# Antibody contacts on a Caldibacillus debilis regulator

A helical serine stands out at this site, held by the starting antibody through both its side chain and its backbone. It belongs to a putative transcriptional regulator from Caldibacillus debilis, possibly represented here by just one domain. All structures and binding outcomes below come from computation, not measurement.

Target: MGMGSRLRALRKENGWTIEITAQKLKLGISTYAGYEEERRTPSVPVLIKLSQLFGVSTDYLLGLTKERDIKRLEYDVSLYLTKSGLHWDGVPLTEEELRPIRNVLKLIAERKSRHL

Starting Fv: VH: EVQLQESGPSLVKPSQTLSLTCSVTGDSITKRLWSWIRKFPGNKLEYMGYITYDGSASYHPSLKSRISITRDTSKNQYYLQLNSVTTEDTATYYCASFDGDVWGAGTTVTVSS VL: DIVLTQSPATLSVTPGDSVSLSCRASQSVDDDLHWYQQKSHESPRLLIKYANELESGIPSRFSGSGSGTDFTLSINSVETEDFGMYFCQQLGYTPSTFGGGTKLEIK

Co-folded model of the target and the binder:
Amino acid sequence: MGMGSRLRALRKENGWTIEITAQKLKLGISTYAGYEEERRTPSVPVLIKLSQLFGVSTDYLLGLTKERDIKRLEYDVSLYLTKSGLHWDGVPLTEEELRPIRNVLKLIAERKSRHL
Amino acid sequence: EVQLQESGPSLVKPSQTLSLTCSVTGDSITKRLWSWIRKFPGNKLEYMGYITYDGSASYHPSLKSRISITRDTSKNQYYLQLNSVTTEDTATYYCASFDGDVWGAGTTVTVSS
Amino acid sequence: DIVLTQSPATLSVTPGDSVSLSCRASQSVDDDLHWYQQKSHESPRLLIKYANELESGIPSRFSGSGSGTDFTLSINSVETEDFGMYFCQQLGYTPSTFGGGTKLEIK
């Protein structure tokens, strides 16, 4: 699925015509249509405009991720603390350093679950 | 290779409806936007309108009250209908891709009594 | 409506000359300006899209420049096959409009 198809889907989800979408982006009609048809490639400034208009990441538009929602990030610490290559302010953390941190967070979460 | 071909009458009487067909071969008409453009005597080009992927159309404001652009995806064709023609509608009519990279050969329509 | 004014109306040249054709828009069309050639008894042929992008299959002697309101089509070393009409089109704003054309003819 190319960027043009993702743009078309996002536009249709909003119920917008090509003309209205071009107007919202302050782009020419054939310029925006060209992006959907993949006959023209957006510049970086335009890609940022597209990301802002549709509320999706530039990585999503480029097809580098399938995750669309960038408006609010809620971080599940358990997912991040189990990943390899973890750093704190540019300083690598070892498994030996991370294990007690994970254990404390796990205990806190278990205690909170038990109160209700 | 994408090809376009206009068809329809070469002579239409004033007050009648001009109906033209554009037959598209080499790709599906649902993949692109498609236009109607006309060239008047004296080499003046006028963009009449276009039809989108979902069959909705956009028209030149001066024609909006009497123009219709439609399609039939099963035949891979799109159509121009221009109501209430006058001698001022005498022109060569072209179908073309919206971006203008593919054009039909054109069909000359004369509006005359 | 955005008016596109092409000049000159007619340009008489000898094969081998280099020429420039002008298109001025009554208001900014950014780079949504396209150039076409139309020879006698033929349909228009797209030469330049988005002001300066050469269409596939068009000889490199053609080039386009400009943005906003002032646009130029250049032909480096005109060939006999280049004689005919040249039109600019803006396709950024409704209604899309064409210029009145420049006729390139043999001197």
């Amino acid at each position: 699925m190319g960027m043009g198809s993702r743009l078309r889907a996002l536009r249709k989800e909003n119920g917008w015509t090509i003309e209205i979408t071009a107007q919202k982006l302050k782009l020419g009609i054939s310029t925006y249509a060209g992006y959907e048809e993949e006959r023209r490639t957006p510049s970086v400034p335009v890609l940022i405009k597209l990301s802002q208009l549709f509320g999706v990441s530039t990585d999503y538009l480029l097809g580098l991720t399938k995750e669309r929602d960038i408006k609010r990030l809620e971080y599940d610490v358990s997912l991040y603390l189990t990943k390899s290559g973890l750093h704190w302010d540019g300083v690598p953390l070892t498994e030996e350093e991370l294990r007690p941190i994970r254990n404390v967070l796990k205990l806190i979460a278990e205690r909170k679950s038990r109160h209700l | 290779e994408v090809q376009l071909q206009e068809s329809g009458p070469s002579l239409v009487k004033p007050s009648q409806t001009l109906s033209l067909t554009c037959s598209v071969t080499g790709d599906s008409i649902t993949k692109r936007l498609w236009s109607w453009i006309r060239k008047f005597p004296g080499n003046k080009l006028e963009y009449m309108g276009y039809i989108t992927y979902d069959g909705s159309a956009s028209y030149h404001p001066s024609l909006k009250s009497r123009i219709s652009i439609t399609r039939d995806t099963s035949k891979n064709q799109y159509y121009l209908q221009l109501n209430s023609v006058t001698t001022e509608d005498t022109a060569t009519y072209y179908c073309a891709s919206f971006d203008g990279d593919v054009w039909g050969a054109g069909t000359t329509v004369t509006v005359s009594s | 409506d955005i008016v596109l004014t092409q000049s000159p109306a007619t340009l008489s040249v000898t094969p081998g000359d280099s020429v420039s054709l002008s298109c001025r828009a009554s208001q900014s069309v950014d780079d949504d300006l396209h150039w076409y050639q139309q020879k006698s008894h033929e349909s228009p042929r797209l030469l330049i899209k988005y002001a300066n992008e050469l269409e596939s299959g068009i000889p490199s002697r053609f080039s386009g420049s400009g943005s906003g309101t002032d646009f130029t089509l250049s032909i480096n070393s005109v060939e006999t096959e280049d004689f005919g009409m040249y039109f600019c089109q803006q396709l950024g704003y409704t209604p899309s409009t064409f210029g009145g054309g420049t006729k390139l003819e043999i001197k």

Numbering runs sequentially along each chain, with no antibody scheme applied. Antibody residues are labelled VH or VL. That serine is target S30, and the site also includes the acidic E19 and E37 and the basic R8, R39 and R40. Each mutant is built on and compared with the reference, the best design up to that point.

## CDR-H1 and CDR-L3

VH R32F replaces a CDR-H1 arginine that lies against target R39, positive charge beside positive charge. The mutant is predicted to bind worse. F32 rests against target E37 instead. Removing the repulsion is evidently not enough, perhaps because an aromatic ring suits this charged edge poorly.

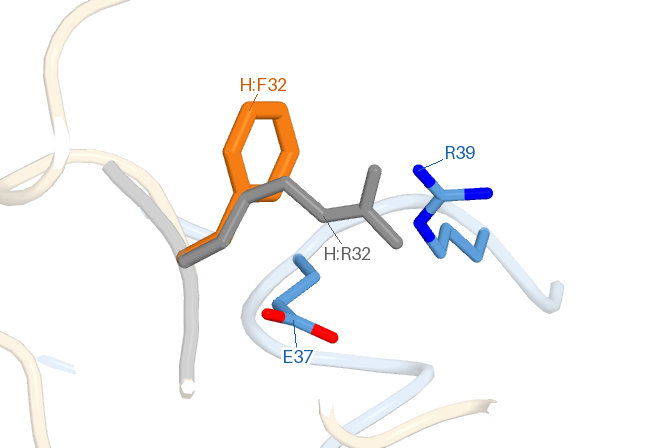
VH R32F near target E37 and R39, with the old side chain gray, the new one orange and target residues blue. These views use one predicted model apiece and draw its polar contacts as dashes; the description keeps to bonds found in a majority of the models.

VH L33F/VL G92S alters two residues that hydrogen-bond through their backbones: VH L33 to target E37, while also touching I18, and VL G92 to the backbone of target I29. Predicted affinity decreases sharply. The complex cannot be modelled reliably. Both side chains grow, so crowding is plausible, but the pair does not show where.

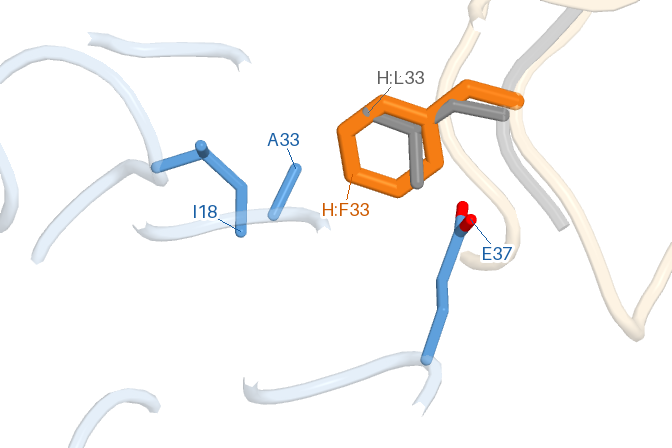
VH L33F with target I18, A33 and E37.

VL T94N changes a CDR-L3 residue that only grazes target E19 and I29. This mutant is predicted to bind better and becomes the reference. N94 is just as peripheral, although VH D99 now leans against target R39. The contacts offer no clear explanation for the gain.

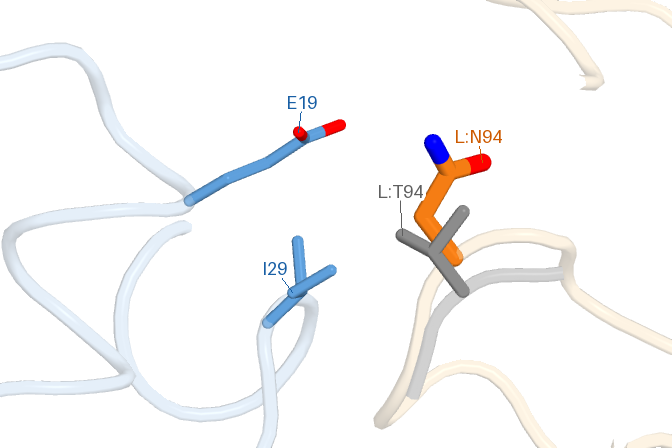
VL T94N with target E19 and I29.

## The loops around target I29 and S30

VH F98S/VL D32F acts on the center of the site. VH F98 in CDR-H3 covers target S30 and A33, while VL D32 in CDR-L1 hydrogen-bonds to the side chains and backbones of target S30 and T31. The pair is predicted to bind much worse, and no dependable pose emerges. Serine offers little packing surface and phenylalanine cannot replace the hydrogen bonds, so either mutation could be responsible.

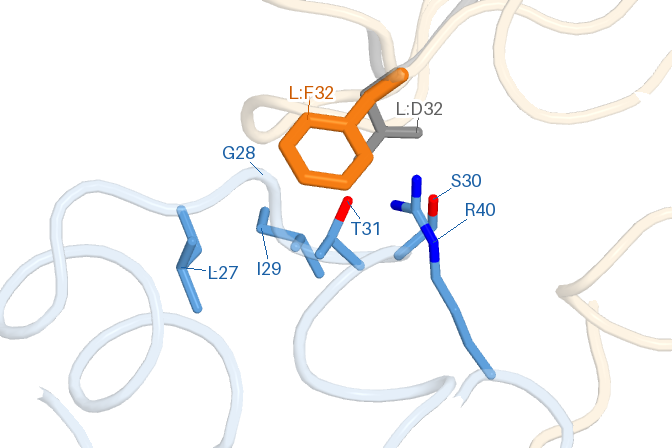
VL D32F, laid onto the earlier design's pose, with target L27, G28, I29, S30, T31 and R40.

VL N94Y puts an aromatic ring where asparagine skims target E19 and I29. Predicted affinity decreases steeply. Y94 makes no more of those contacts, and VH Y50 gains packing against E19, so the contacts leave the loss unexplained. This part of the loop may simply accommodate small polar residues more easily.

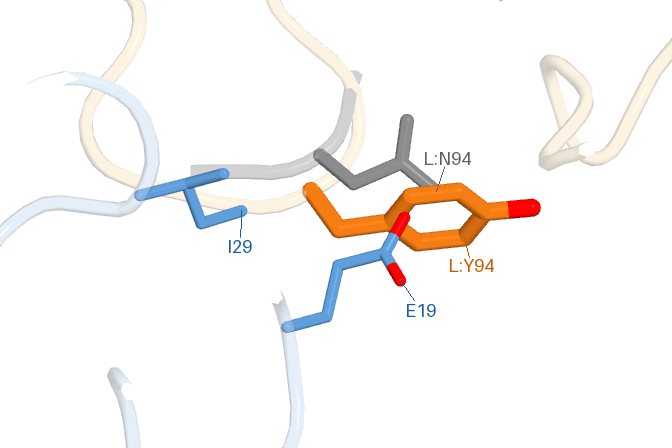
VL N94Y with target E19 and I29.

VH F98Y/VL H34Q adds a hydroxyl to the ring over target S30 and A33 and replaces a CDR-L1 histidine in light contact with S30. The result is predicted to bind worse. VH Y98 keeps S30 but loses A33, and VL Q34 makes no lasting contact. VL D32 also trades its bond to the S30 backbone for one to target G28, suggesting a shifted grip.

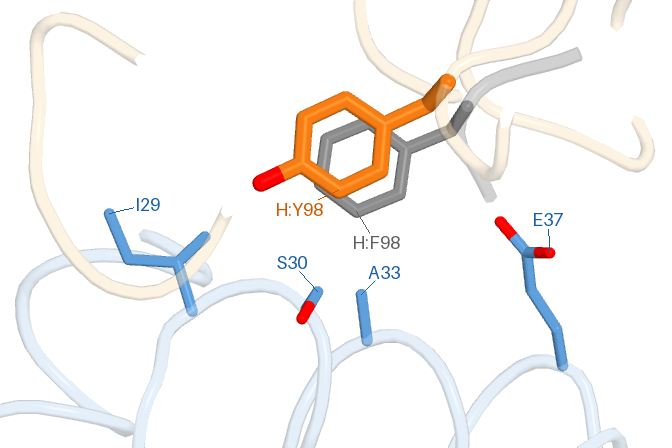
VH F98Y with target I29, S30, A33 and E37.

VL H34T changes that histidine beside target S30 on its own. Predicted affinity decreases. T34 does not engage the target, VL Y50 loses its packing against S30, and VH Y50 loses its hydrogen bond to target E19. Despite its light contact, the histidine may help position its neighbors.

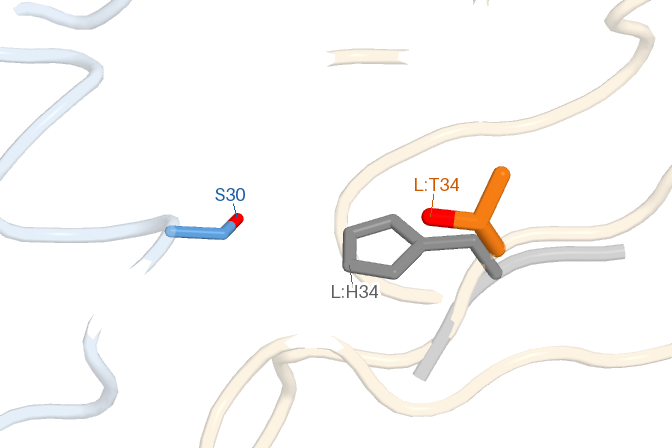
VL H34T with target S30.

VH D101W/VL Y50S replaces the CDR-H3 aspartate paired with target R39, along with a CDR-L2 tyrosine that bonds to the target S30 backbone and lies across S30, T31 and R40. This mutant is predicted to bind far worse. VH W101 touches R39 without a salt bridge, and VL S50 offers only a hydrogen bond to R40. Lost charge pairing and lost aromatic surface could both contribute.

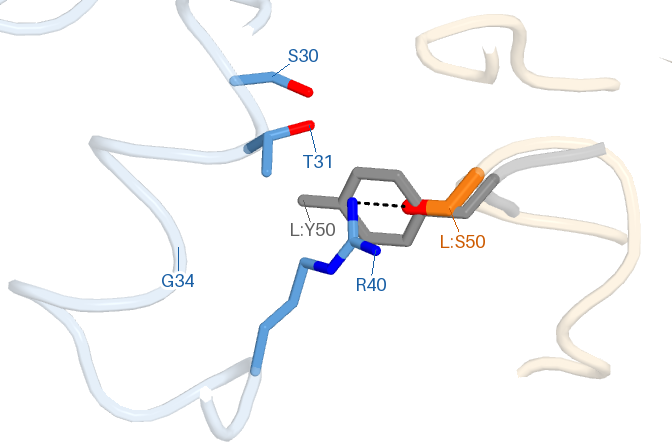
VL Y50S with target S30, T31, G34 and R40.

VH F98Y/VL G92T combines a change to the ring over target S30 and A33 with one to the glycine bonded to the target I29 backbone. Predicted affinity is essentially unchanged, so the reference stays. VH Y98 holds both contacts, and VL T92 keeps the backbone bond while reaching target G28. Tyrosine is tolerated in this pairing, which hints that VL H34Q was the problem earlier. VL position 92 also need not be glycine.

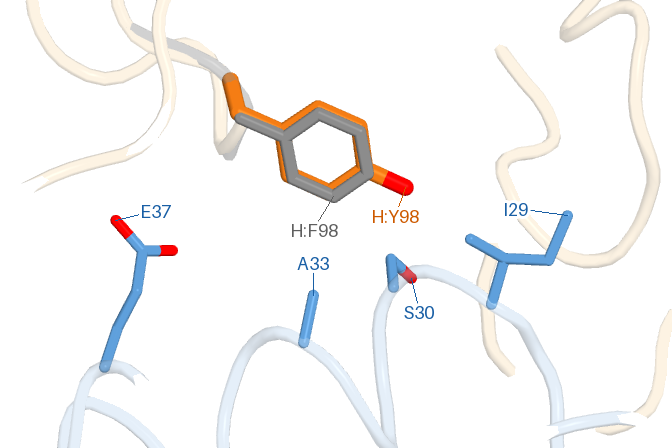
VH F98Y with target I29, S30, A33 and E37.

VL D32N/G92I neutralizes the aspartate bonded to target S30 and T31 and enlarges the glycine bonded to target I29. Predicted affinity decreases greatly, and the modelled binding mode becomes uncertain. Asparagine is a weaker hydrogen-bond acceptor than aspartate, and isoleucine may crowd the backbone pairing, but these effects cannot be separated.

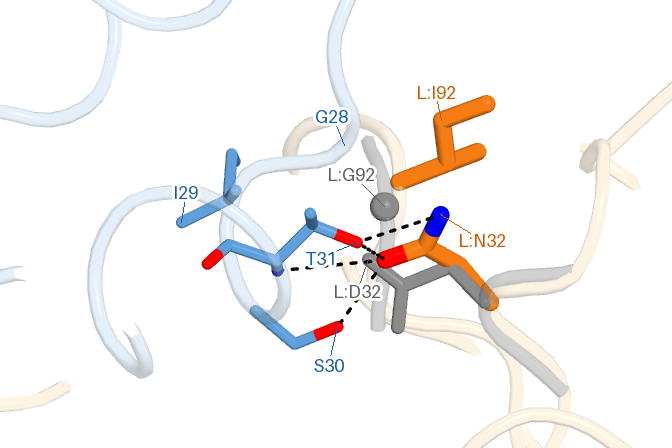
VL D32N/G92I with target G28, I29, S30 and T31.

## The VH side, facing target I18, E19 and E37

VH S58K puts lysine in place of a CDR-H2 serine that hydrogen-bonds to target E19. It is predicted to bind worse. K58 does form a salt bridge with E19, but nearby contacts shift and VH L33 loses its packing against target E37. An exposed ion pair may not repay the cost of desolvating and ordering a long side chain.

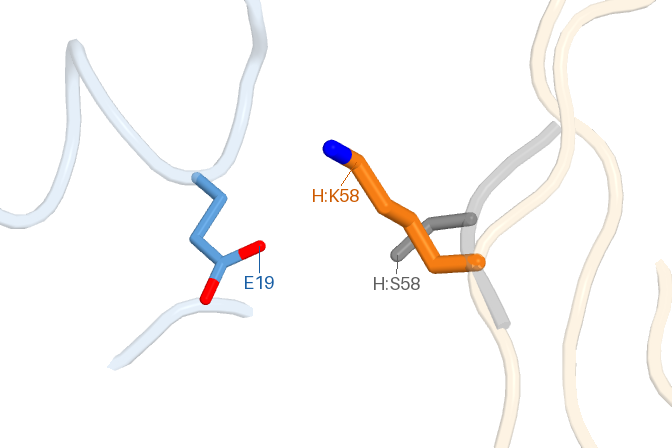
VH S58K with target E19.

VH L33F, this time alone, enlarges the leucine against target I18 and E37. The mutant is predicted to bind much worse. F33 keeps those contacts and the backbone bond and adds target A33, while VH R32 comes away from target R39. The ring is probably too bulky here despite its extra contact, and it could account for the earlier loss with VL G92S.

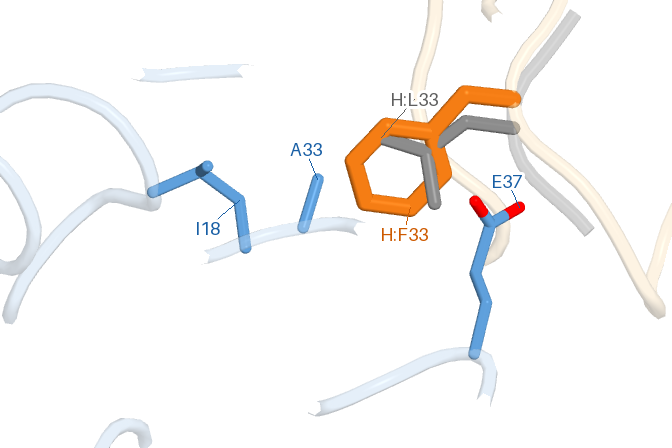
VH L33F with target I18, A33 and E37.

VH R32G/F98P removes the side chain lying against target R39 and the ring covering target S30 and A33. A large decrease in predicted affinity follows. G32 bonds to target E37 through its backbone, P98 has no persistent contact, and VH L33 lets go of both I18 and E37. Glycine and proline change backbone flexibility in opposite directions, and either could reshape its loop.

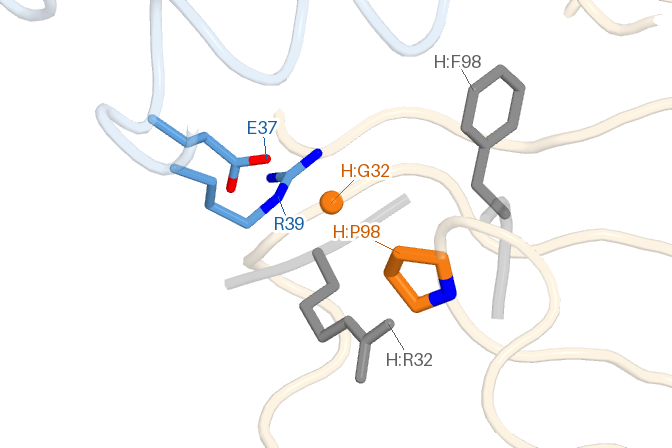
VH R32G/F98P, with the old binder laid onto the new pose, beside target E37 and R39.

## The charged rim: target R8, R39, R40 and E19

VH Y53L/VL D31E changes a CDR-H2 tyrosine touching target R8, E36 and E37 and lengthens a CDR-L1 aspartate paired with target R40. Predicted affinity increases, and both mutations enter the reference. VH L53 retains only R8, and VL E31 has no stable contact in this model. Meanwhile VL L91 gains a backbone hydrogen bond to target S30, and VL D32 touches G28. Better seating at the center may explain the gain, though neither mutation can be credited alone.

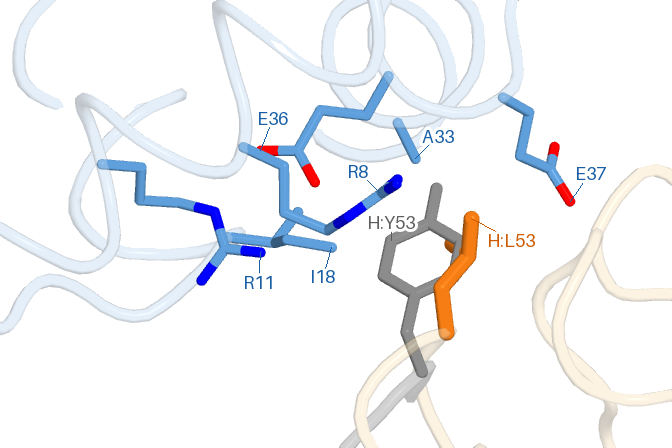
VH Y53L with target R8, R11, I18, A33, E36 and E37.

VH D99L/VL N52T replaces a CDR-H3 aspartate that pairs with target R39 but sits near the like-charged E37, plus a CDR-L2 asparagine with no regular target contact. The mutant is predicted to bind better and takes over as the reference. VH L99 nestles against target S30, A33, E37 and R39, VH R32 gains a salt bridge to E37, and VL T52 stays clear of the target. Trading repulsion for nonpolar packing is the likely benefit, especially with VH D101 still serving R39, but the leucine is not tested separately.

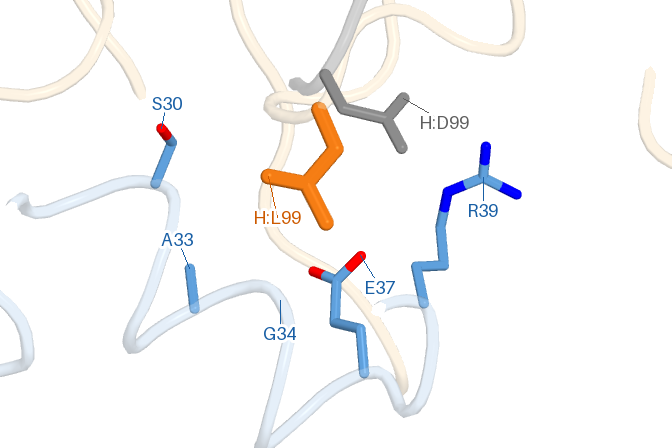
VH D99L with target S30, A33, G34, E37 and R39.

VH D101E/VL Y50T lengthens the acid paired with target R39 and shrinks the tyrosine spanning target S30, T31 and R40. Predicted affinity decreases markedly. VH E101 preserves the salt bridge, whereas VL T50 merely brushes S30 and R40. VH L99 loses target A33 and E37, and the VH R32 salt bridge disappears. The missing ring is the likelier cause, although the longer acid may also displace CDR-H3.

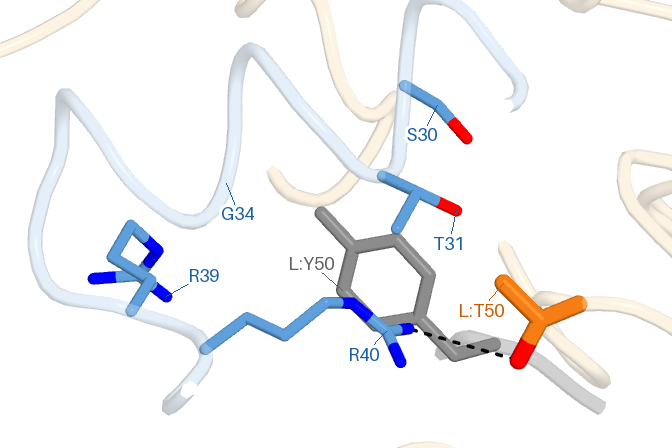
VL Y50T with target S30, T31, G34, R39 and R40.

VH F98L/VL Y50G removes two rings flanking target S30: VH F98, which now also touches I29 and A33, and VL Y50, which extends to T31 and R40. This combination is predicted to bind far worse, with no trustworthy model of the complex. Stripping away so much surface probably leaves the serine poorly enclosed.

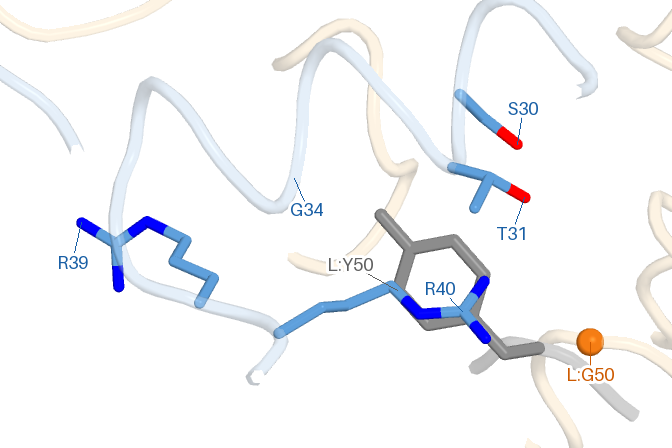
VL Y50G with target S30, T31, G34, R39 and R40.

VH Y50E swaps a CDR-H2 tyrosine, which touches and hydrogen-bonds to target E19, for an acid. Predicted affinity stays about level, and the mutation is not kept. E50 makes no sustained contact, and VH S58 also loses its bond to E19. Those exposed hydrogen bonds seem to contribute little.

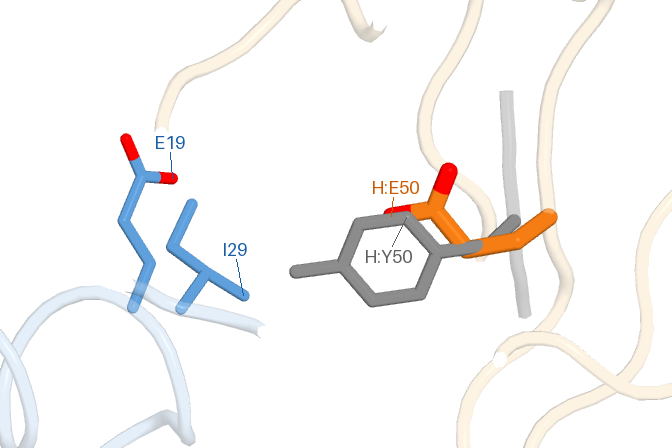
VH Y50E with target E19 and I29.

## What the target wants

The best design carries VH Y53L/D99L and VL D31E/N52T/T94N. It is predicted to bind far better than the starting Fv, and its interface is modelled with confidence.

Final Fv: VH: EVQLQESGPSLVKPSQTLSLTCSVTGDSITKRLWSWIRKFPGNKLEYMGYITLDGSASYHPSLKSRISITRDTSKNQYYLQLNSVTTEDTATYYCASFLGDVWGAGTTVTVSS VL: DIVLTQSPATLSVTPGDSVSLSCRASQSVDEDLHWYQQKSHESPRLLIKYATELESGIPSRFSGSGSGTDFTLSINSVETEDFGMYFCQQLGYNPSTFGGGTKLEIK

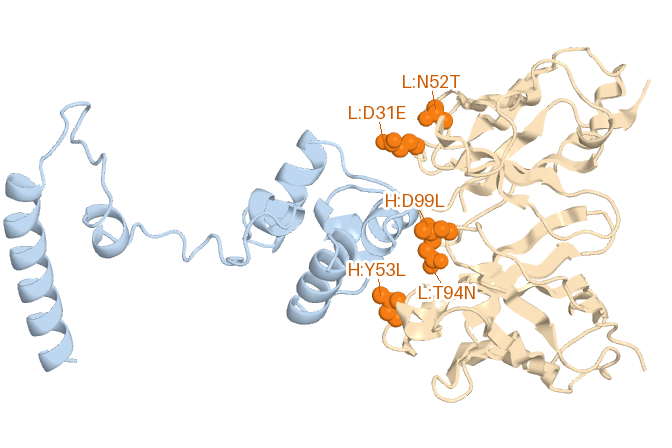
The final complex, with the target pale blue, the binder pale orange and side chains that differ from the start shown as orange spheres.

The predictions favor enclosing target S30 with both rings and hydrogen bonds. That means an aromatic at VH 98, tyrosine at VL 50, aspartate at VL 32 and histidine at VL 34, with the backbones of VL 91 and 92 paired to target S30 and I29. The evidence for VH 98, VL 50 and VL 32 comes from double mutants, so their individual weights are uncertain.

Along target I18, A33 and E37, the favored side chains are medium-sized and nonpolar, as with leucine at VH 33 and 99, while VH R32 supplies a countercharge for E37. Leucine at VH 53 suffices against target R8. Acids suit the other arginines: in the final model, VH D101 and VL E55 pair with target R39, and VL E31 and E53 pair with R40.

The predictions argue against aromatic bulk at VH 32, VH 33 and VL 94, where asparagine does best, and against stripping the rings around target S30. An acid beside target E37 also appears best avoided. Target E19 offers little reward, since adding a salt bridge lowers predicted affinity and giving up its hydrogen bonds leaves it about the same.